Editing a minibinder against a bacterial quinol monooxygenase

The target is a bacterial quinol monooxygenase, and the site is a patch of its surface where helices meet a strand.

Target sequence: MIHVVATVELNPGTREAFLAEFNKLVPTVLAEVGCVSYTPTIDFEPAIPGQTAMGPDRVVVVEQWQSIENLAAHGAAPHMKAYRQAVKPYVRGMELRILQAA

Starting minibinder, 64 residues: NNLSKEDQKTAKKVRKQLKELKKYAESEEGDDFHTEINASILVTIAKRIGAKELMYEIIKAFYN

A model of the two together, with the target as the first chain:
């Protein structure tokens, strides 16, 4: 089981447009071999004191893949290339963590 | 023979993915972040199965 946390930094005011494109992608990714979960997330409302908020210009994508090979195929998939092009005007930066159970 | 049948199958998939990653990197849509991450994942898989020539092929494609 591979866990992925992708933090997407967005240009100000573009999160709704980004999520519209992202939500179009989700069913296709969920159908990929080895995709267990693929979920865009934002801050929980109401705000919980004591945690660091992501803010309005971030989306954190939480993913689970059966294997690192499945994740590699995902990264190379044509629908991922199309998605990256579609969201390019909105995305300012990205961080990726590829994780396994301790 | 230095690769199992299953690892040979994995290496074949990595070579296909390497071809697609090169096209992405050379395209107007390509960006350094996705290219570097995906290349690093392919290197990691090649290293894990002991496919040294494949590992060096990926490194040459993106790091030379």
């Amino acid at each position: 089981m591979i866990h992925v946390v992708a933090t997407v930094e967005l240009n100000p005011g573009t999160r709704e447009a980004f999520l519209a494109e992202f939500n179009k992608l989700v069913p296709t990714v969920l159908a990929e071999v080895g995709c267990v979960s693929y979920t865009p997330t934002i801050d929980f409302e109401p705000a919980i004191p004591g945690q660091t908020a992501m803010g309005p210009d971030r989306v954190v994508v939480v993913e689970q893949w059966q294997s690192i090979e499945n994740l590699a195929a995902h990264g190379a998939a044509p629908h991922m290339k199309a998605y990256r092009q579609a969201v390019k005007p909105y995305v300012r930066g990205m961080e990726l963590r590829i994780l396994q159970a301790a | 023979n230095n690769l199992s049948k299953e690892d040979q199958k994995t290496a074949k998939k990595v070579r296909k993915q390497l071809k697609e990653l090169k096209k992405y990197a050379e395209s107007e849509e390509g960006d350094d972040f996705h290219t570097e991450i995906n290349a690093s994942i392919l290197v990691t898989i090649a290293k894990r199965i002991g496919a040294k020539e494949l590992m060096y092929e990926i490194i040459k494609a993106f790091y030379n």

The helical part of the site runs from target Ile68 to Lys88, with small residues (Ala72, Ala73, Gly75, Ala76) flanked by charged ones (Glu69, Lys81, Arg84). The strand contributes Met94, Glu95, Leu96 and Ile98. The structures and outcomes here are all computed predictions, with nothing measured. Each variant is made from, and compared with, the best design so far, called the incumbent.

The first variant combines Gln17Tyr and Glu36Arg. Binder Gln17, in helix 1, rests against target Ala72 and Ala76, while Glu36, in helix 2, has no consistent partner on the target. The variant is predicted to bind far more tightly and becomes the incumbent. Tyr17 also reaches target Ala73, Arg36 stays out of the interface, and binder Arg48 loses its salt bridge to target Glu69. A flat ring plausibly covers the alanines better than an amide, though the two edits are not separated.

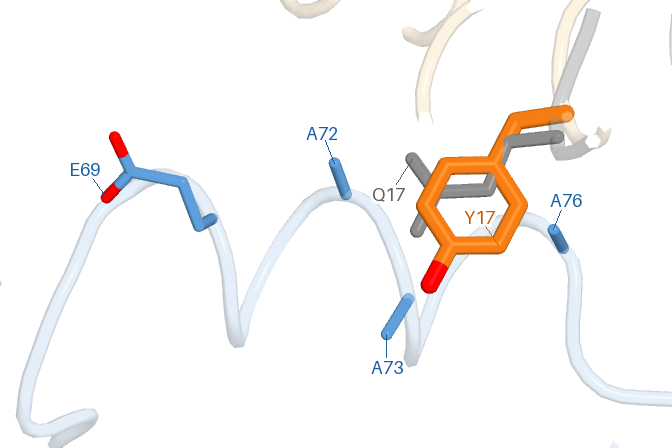
Gln17Tyr, with the old side chain in gray, the new one in orange, and target Glu69, Ala72, Ala73 and Ala76 in blue. Dashes in these pictures mark polar contacts in a single prediction; the text goes by what most predictions agree on, which may be fewer bonds.

Next come Glu29Gln, Leu42Pro and Arg48Trp. Binder Glu29, in a loop, lies against target Gln85, and in helix 2, Leu42 and Arg48 only graze target Ala72 and Ile68, respectively. This set comes out far behind in the prediction. The binder cannot be placed reliably, so there are no new contacts to read. Proline is a suspect because it breaks a helix's backbone hydrogen bonding.

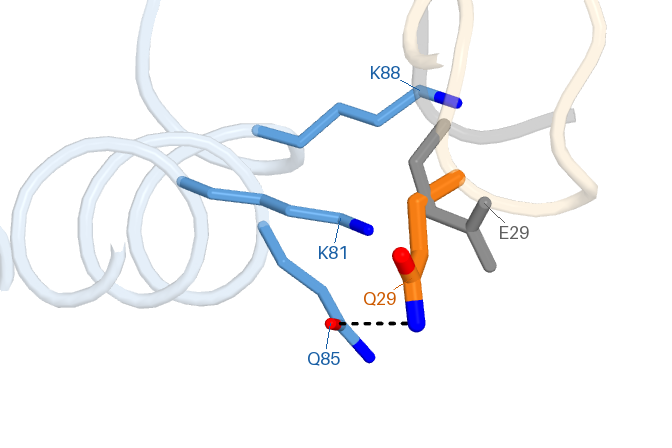
Glu29Gln beside target Lys81, Gln85 and Lys88.

Asn38Met, on its own, changes a helix 2 residue that sits against target Gly75. The edit is predicted to strengthen binding and is carried forward. Met38 spans target Ala72, Gly75 and Ala76, probably because a flexible, nonpolar chain fills the space these small residues leave. Elsewhere, binder Tyr24 gains a hydrogen bond to target Arg84, Glu29 a salt bridge to target Lys81, and Phe33 a contact with target Leu96.

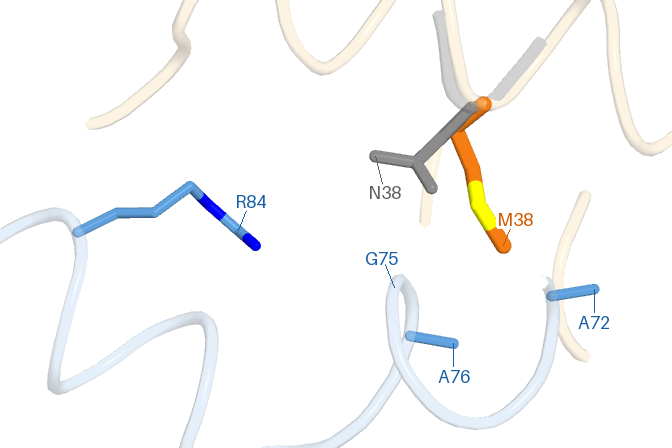
Asn38Met with target Ala72, Gly75, Ala76 and Arg84.

Tyr17Ile, Tyr24Trp and Ile41Trp arrive together. Tyr17 covers the target's alanines, Tyr24 in helix 1 meets target Lys81 and Arg84, and Ile41 in helix 2 nestles among target Ile68, Leu71, Ala72 and Ile98. The result is expected to be a much weaker binder, and no dependable arrangement emerges. Tryptophan may be too bulky at position 41, but losing either tyrosine could matter as much.

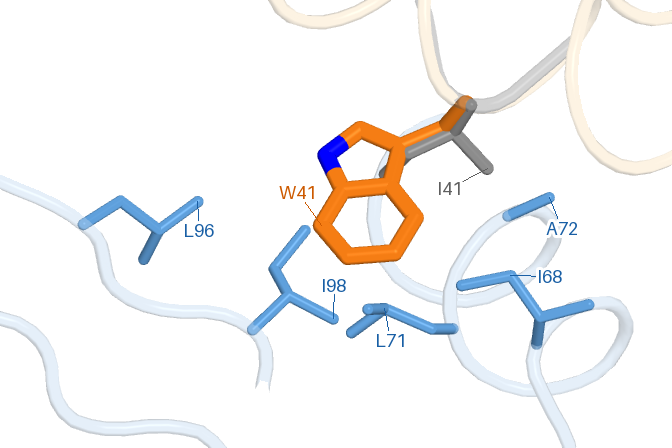
Ile41Trp, overlaid on the incumbent's pose, with target Ile68, Leu71, Ala72, Leu96 and Ile98.

Tyr17Leu with Met38Ser alters binder residues that both lie over target Ala72 and Ala76. The pair is predicted to weaken binding greatly, leaving the binder's position uncertain. Both replacements are smaller, so they may leave the alanine patch poorly covered.

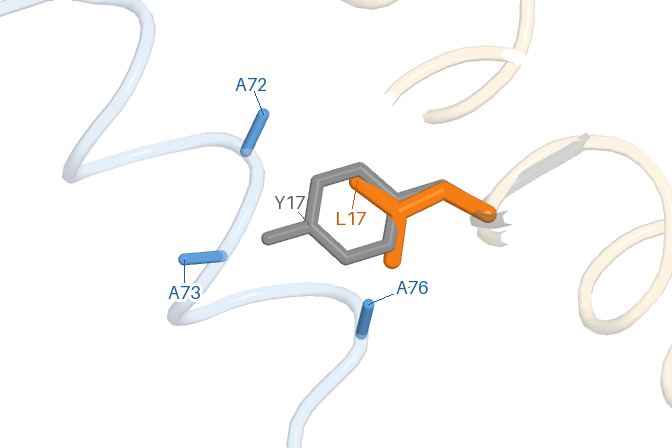
Tyr17Leu, superimposed on the incumbent's pose, with target Ala72, Ala73 and Ala76.

Another variant carries Glu20Thr, Met38Val and Ile45Ser. Binder Glu20 in helix 1 brushes target Ala76, Met38 fills the space by target Gly75, and Ile45 in helix 2 leans on target Ile68 and Glu69. In the prediction it comes out far behind, without a trustworthy pose. Shorter side chains probably sacrifice nonpolar contact, and each new residue also favors a helix less than the one it replaces.

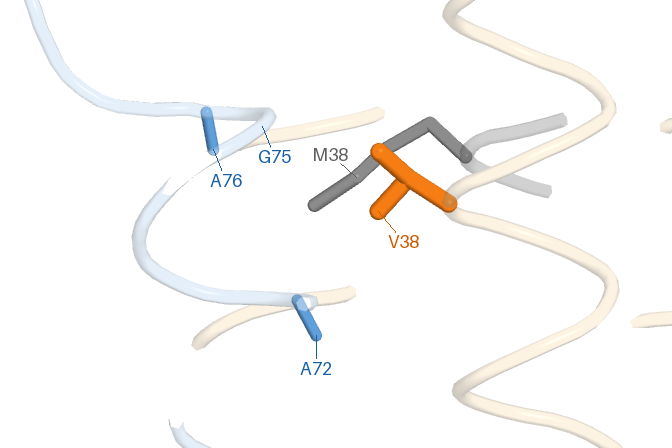
Met38Val near target Ala72, Gly75 and Ala76.

Tyr24His is paired with Leu42Phe. Tyr24 lies along target Lys81 and hydrogen bonds to Arg84, whereas Leu42 only skims target Ala72. This variant is predicted to bind more weakly. Phe42 settles onto Ala72, but His24 makes no lasting contact, perhaps because it is too short. Binder Tyr17 also loses Ala72, Glu29 its salt bridge, and His34 a hydrogen bond to the backbone of target Gly75.

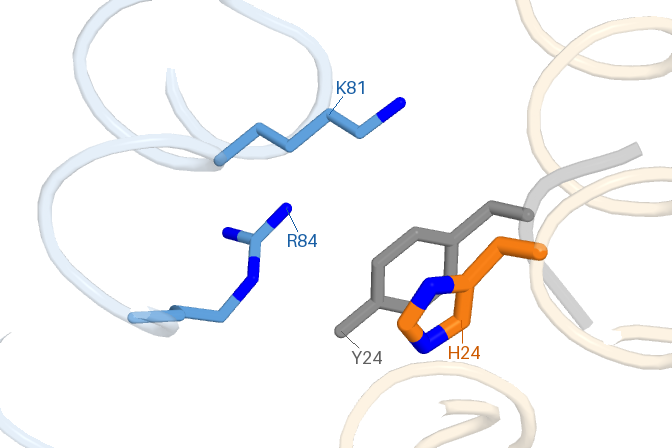
Tyr24His with target Lys81 and Arg84.

Phe33Ser, Ile41Phe and Leu42Phe all fall in helix 2. Phe33 lies across target Met94, Glu95 and Leu96, Ile41 sits in the nonpolar cluster around target Leu71, and Leu42 is at the edge of Ala72. A much weaker binder is expected. It adopts a different pose in which none of the new residues holds a contact with the target. Removing a ring at the strand while crowding the cluster could explain the shift.

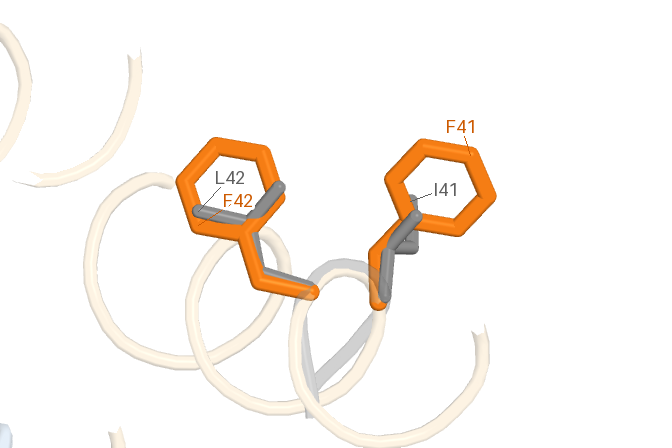
Ile41Phe and Leu42Phe, with the old binder overlaid on the new pose and no target residue near enough to draw.

The next combination is Phe33Leu, His34Phe and Leu42Glu. Phe33 covers the target strand and Leu42 grazes Ala72. His34, also in helix 2, touches target Gly75 and Arg84 and hydrogen bonds to both, in the glycine's case through the backbone. These edits are predicted to weaken binding sharply, and no convincing complex forms. Phenylalanine cannot supply histidine's hydrogen bonds, which may be part of the cause.

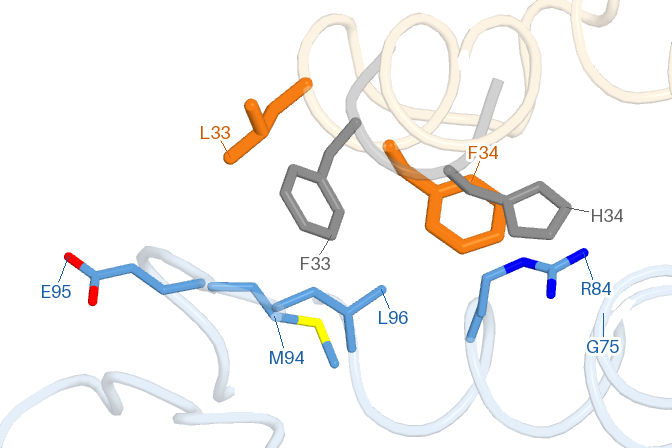
Phe33Leu and His34Phe, placed on the incumbent's pose, with target Gly75, Arg84, Met94, Glu95 and Leu96.

Glu28Gln, His34Trp and Ile41Leu follow. Binder Glu28, in the loop, just reaches target Lys88, His34 links target Gly75 and Arg84, and Ile41 occupies the nonpolar cluster. The variant comes out behind in the prediction. Trp34 rests on target Arg84 and Met94 without histidine's hydrogen bonds, and Leu41 misses target Ile98. Binder Tyr17 loses Ala72, and Tyr24 loses Lys81 and Arg84, suggesting that the altered shapes disturb the wider fit.

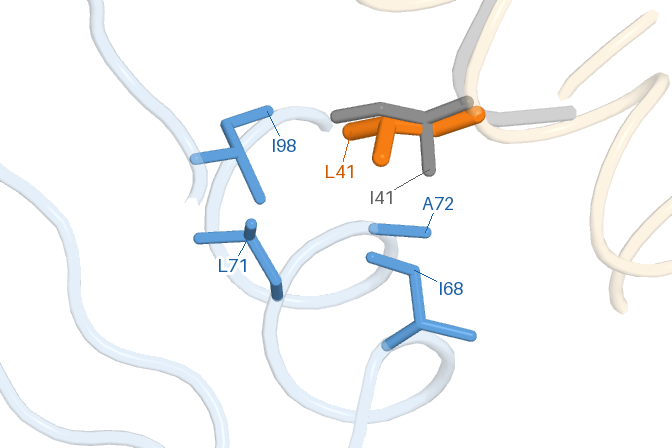
Ile41Leu among target Ile68, Leu71, Ala72 and Ile98.

Glu28Leu alone removes the charge from the loop residue that skims target Lys88. Predicted binding is about the same, and the incumbent stays. Leu28 has no regular target contact. Binder Tyr24 slips off target Lys81 and His34 loses its bond to Gly75, at no evident cost.

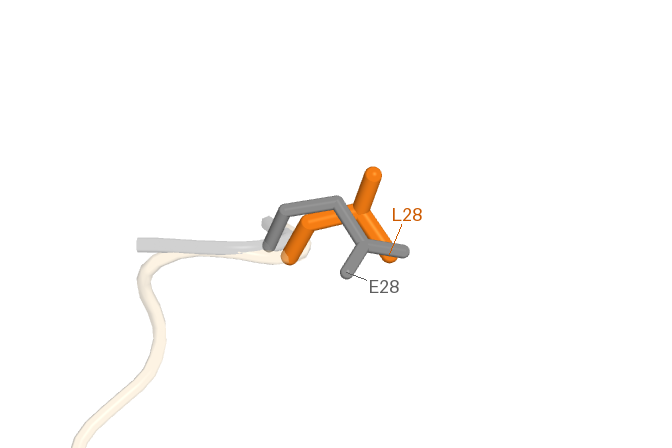
Glu28Leu, with no target residue close enough to show.

Glu28Arg instead reverses the charge near target Lys88. It comes out roughly level in the prediction and is not kept. Arg28 still brushes the lysine, although binder His34 loses its bond to target Gly75 and Arg48 loses the salt bridge to Glu69, which the incumbent has regained. Position 28 seems too peripheral for its charge to matter much.

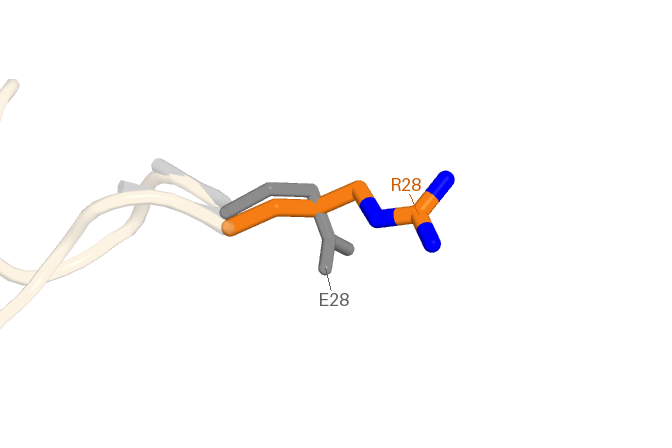
Glu28Arg, with no target residue within drawing distance.

Arg48Lys changes the helix 2 residue that pairs with target Glu69. The edit is predicted to leave binding essentially unchanged, so the incumbent keeps arginine. Lys48 forms the same salt bridge, suggesting that either positive side chain serves.

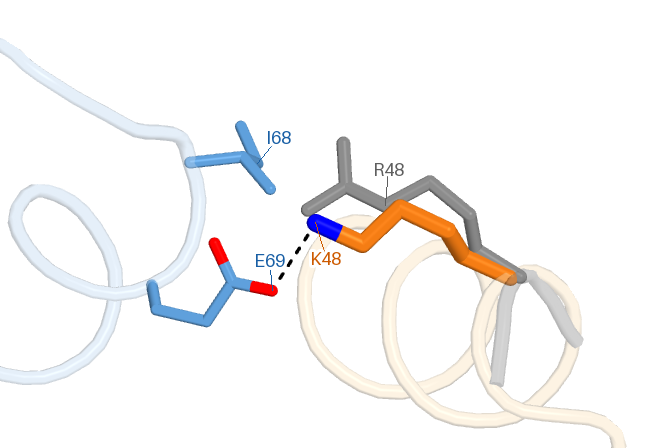
Arg48Lys beside target Ile68 and Glu69.

Tyr17Leu now appears alone, replacing the ring over target Ala72, Ala73 and Ala76. The variant is predicted to bind far more weakly, with no reliable placement. This edit is therefore enough for a large loss without Met38Ser. Leucine is nonpolar too, so the patch probably needs the reach or broad face of tyrosine.

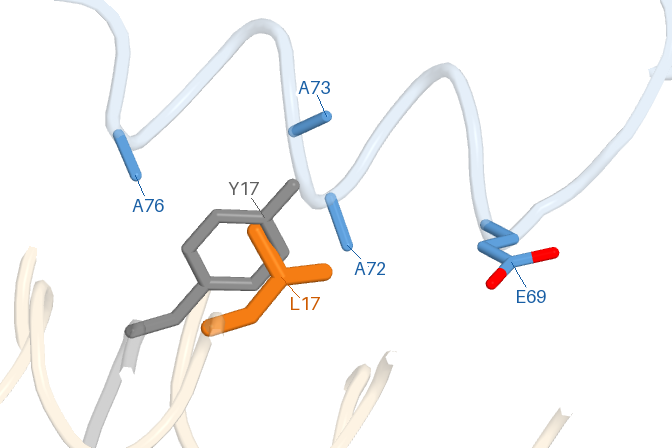
Tyr17Leu with target Glu69, Ala72, Ala73 and Ala76.

Glu20Gln, Glu28Thr and His34Tyr are tried together. The glutamates lightly touch target Ala76 and Lys88, respectively, and His34 bonds to target Gly75 and Arg84. This is expected to be a weaker binder. Gln20 and Thr28 keep their glancing contacts, and Tyr34 keeps the Gly75 bond but only rests against Arg84. Binder Tyr24 loses Lys81 and Arg84, and Glu29 its salt bridge, so the larger ring may unsettle this polar network.

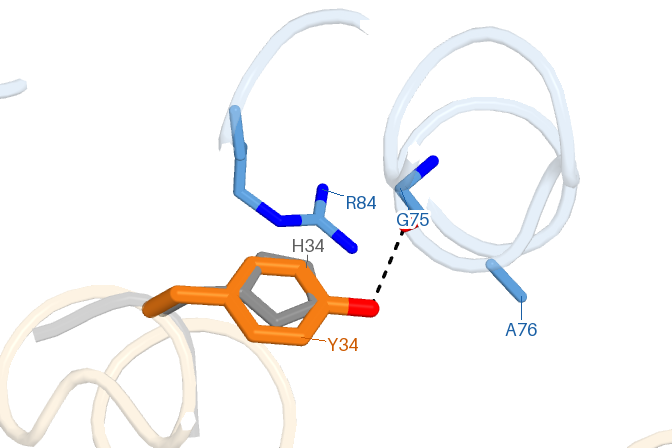
His34Tyr near target Gly75, Ala76 and Arg84.

Phe33Ile singles out the ring lying across target Met94, Glu95 and Leu96. It is predicted to weaken binding greatly. Ile33 touches target Gly93 and Met94, giving up Glu95 and Leu96, and neighboring His34 loses its bond to target Gly75. A short, branched side chain apparently cannot span the strand as the ring does.

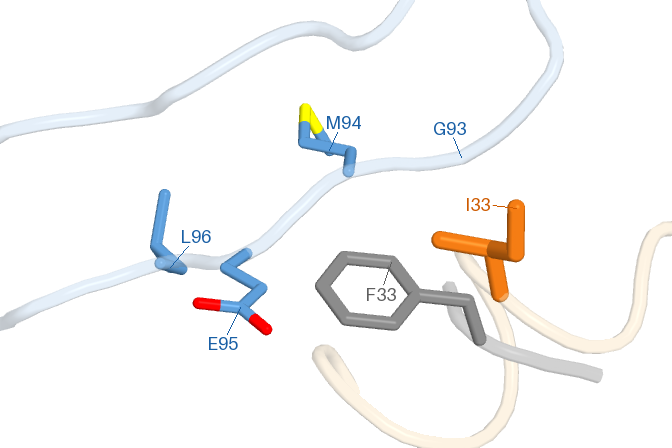
Phe33Ile with target Gly93, Met94, Glu95 and Leu96.

Glu28Asp, Arg48Lys and Tyr56Gln make up the next variant. Glu28 grazes target Lys88, Arg48 pairs with target Glu69, and Tyr56, in binder helix 3, has no persistent target contact. The variant comes out ahead in the prediction and becomes the incumbent with all three edits. Asp28 still grazes, Lys48 keeps the salt bridge and Gln56 stays off the target, so the contacts do not explain the gain. Arg48Lys was neutral alone, which points to the other edits or to the combination.

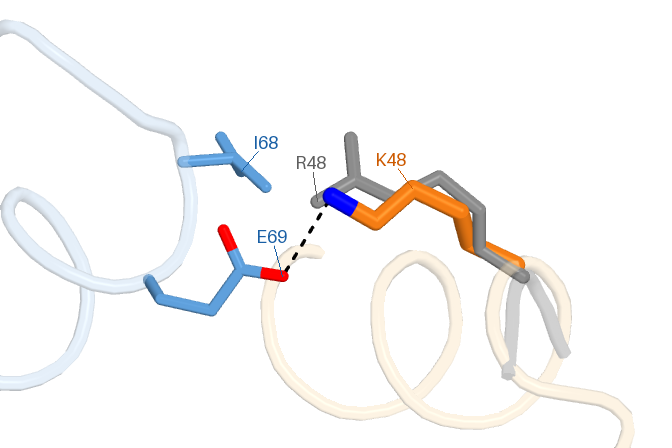
Arg48Lys with target Ile68 and Glu69.

Lys48Phe puts an aromatic ring in place of the binder's partner for target Glu69. A far weaker binder is expected, and its pose is unresolved. The lost charge pairing may contribute, but the Glu28Arg variant lost that bridge at no clear cost, so a rigid, nonpolar ring beside the glutamate may be a problem in itself.

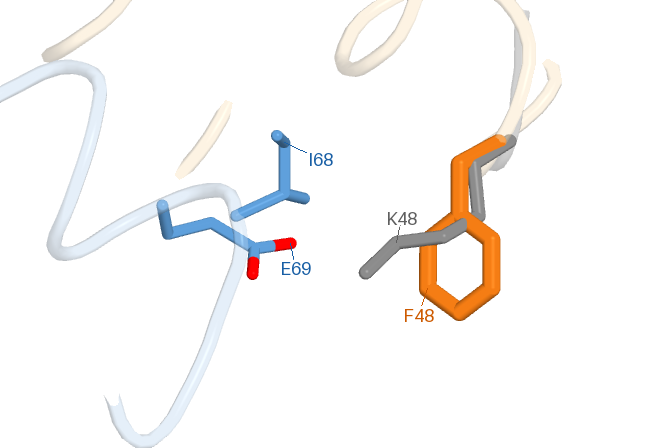
Lys48Phe, overlaid on the incumbent's pose, with target Ile68 and Glu69.

Leu42Lys changes a helix 2 residue in only marginal contact with target Ala72. The variant is predicted to bind much more weakly and cannot be positioned with confidence. So slight a contact does not account for that. Leucine may support the binder's own fold, or a charge may be poorly tolerated beside the nonpolar interface.

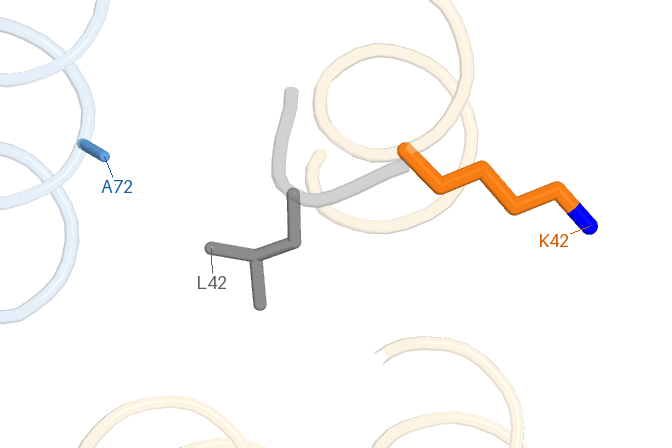
Leu42Lys, superimposed on the incumbent's pose, with target Ala72.

The best design overall carries Gln17Tyr, Glu28Asp, Glu36Arg, Asn38Met, Arg48Lys and Tyr56Gln. It is predicted to bind far more tightly than the starting design, with a confidently modelled interface.

Final sequence: NNLSKEDQKTAKKVRKYLKELKKYAESDEGDDFHTRIMASILVTIAKKIGAKELMQEIIKAFYN

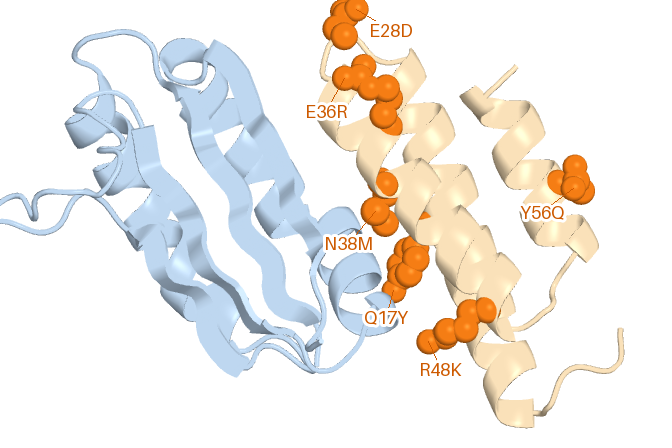
The whole final complex, with the target in pale blue, the binder in pale orange and side chains that differ from the start as orange spheres.

For this target, the predictions favor close nonpolar coverage by binder helices 1 and 2. The clearest evidence, from single edits, supports tyrosine at binder position 17 over the target's alanines, methionine at 38 by target Gly75, and phenylalanine at 33 across the strand. Binder Ile37 on target Leu96, Ile41 in the cluster around Leu71, and Ile45 on Ile68 complete that surface, though 37 is never varied and the other two change only alongside further edits.

Around this core, the predictions favor matched polar partners: binder His34 for the target's Gly75 backbone and Arg84, Tyr24 for Lys81 and Arg84, Glu29 for Lys81, and lysine or arginine at 48 for Glu69. Binder position 28 tolerates varied chemistry, while 42 is best left as leucine despite its slight contact. The changes to avoid are trading the rings at 17 or 33 for branched aliphatic chains, and placing lysine at 42 or phenylalanine at 48. On the less certain evidence of combined edits, the predictions also disfavor shrinking 38, putting aromatics at 41, and replacing Tyr24 or His34.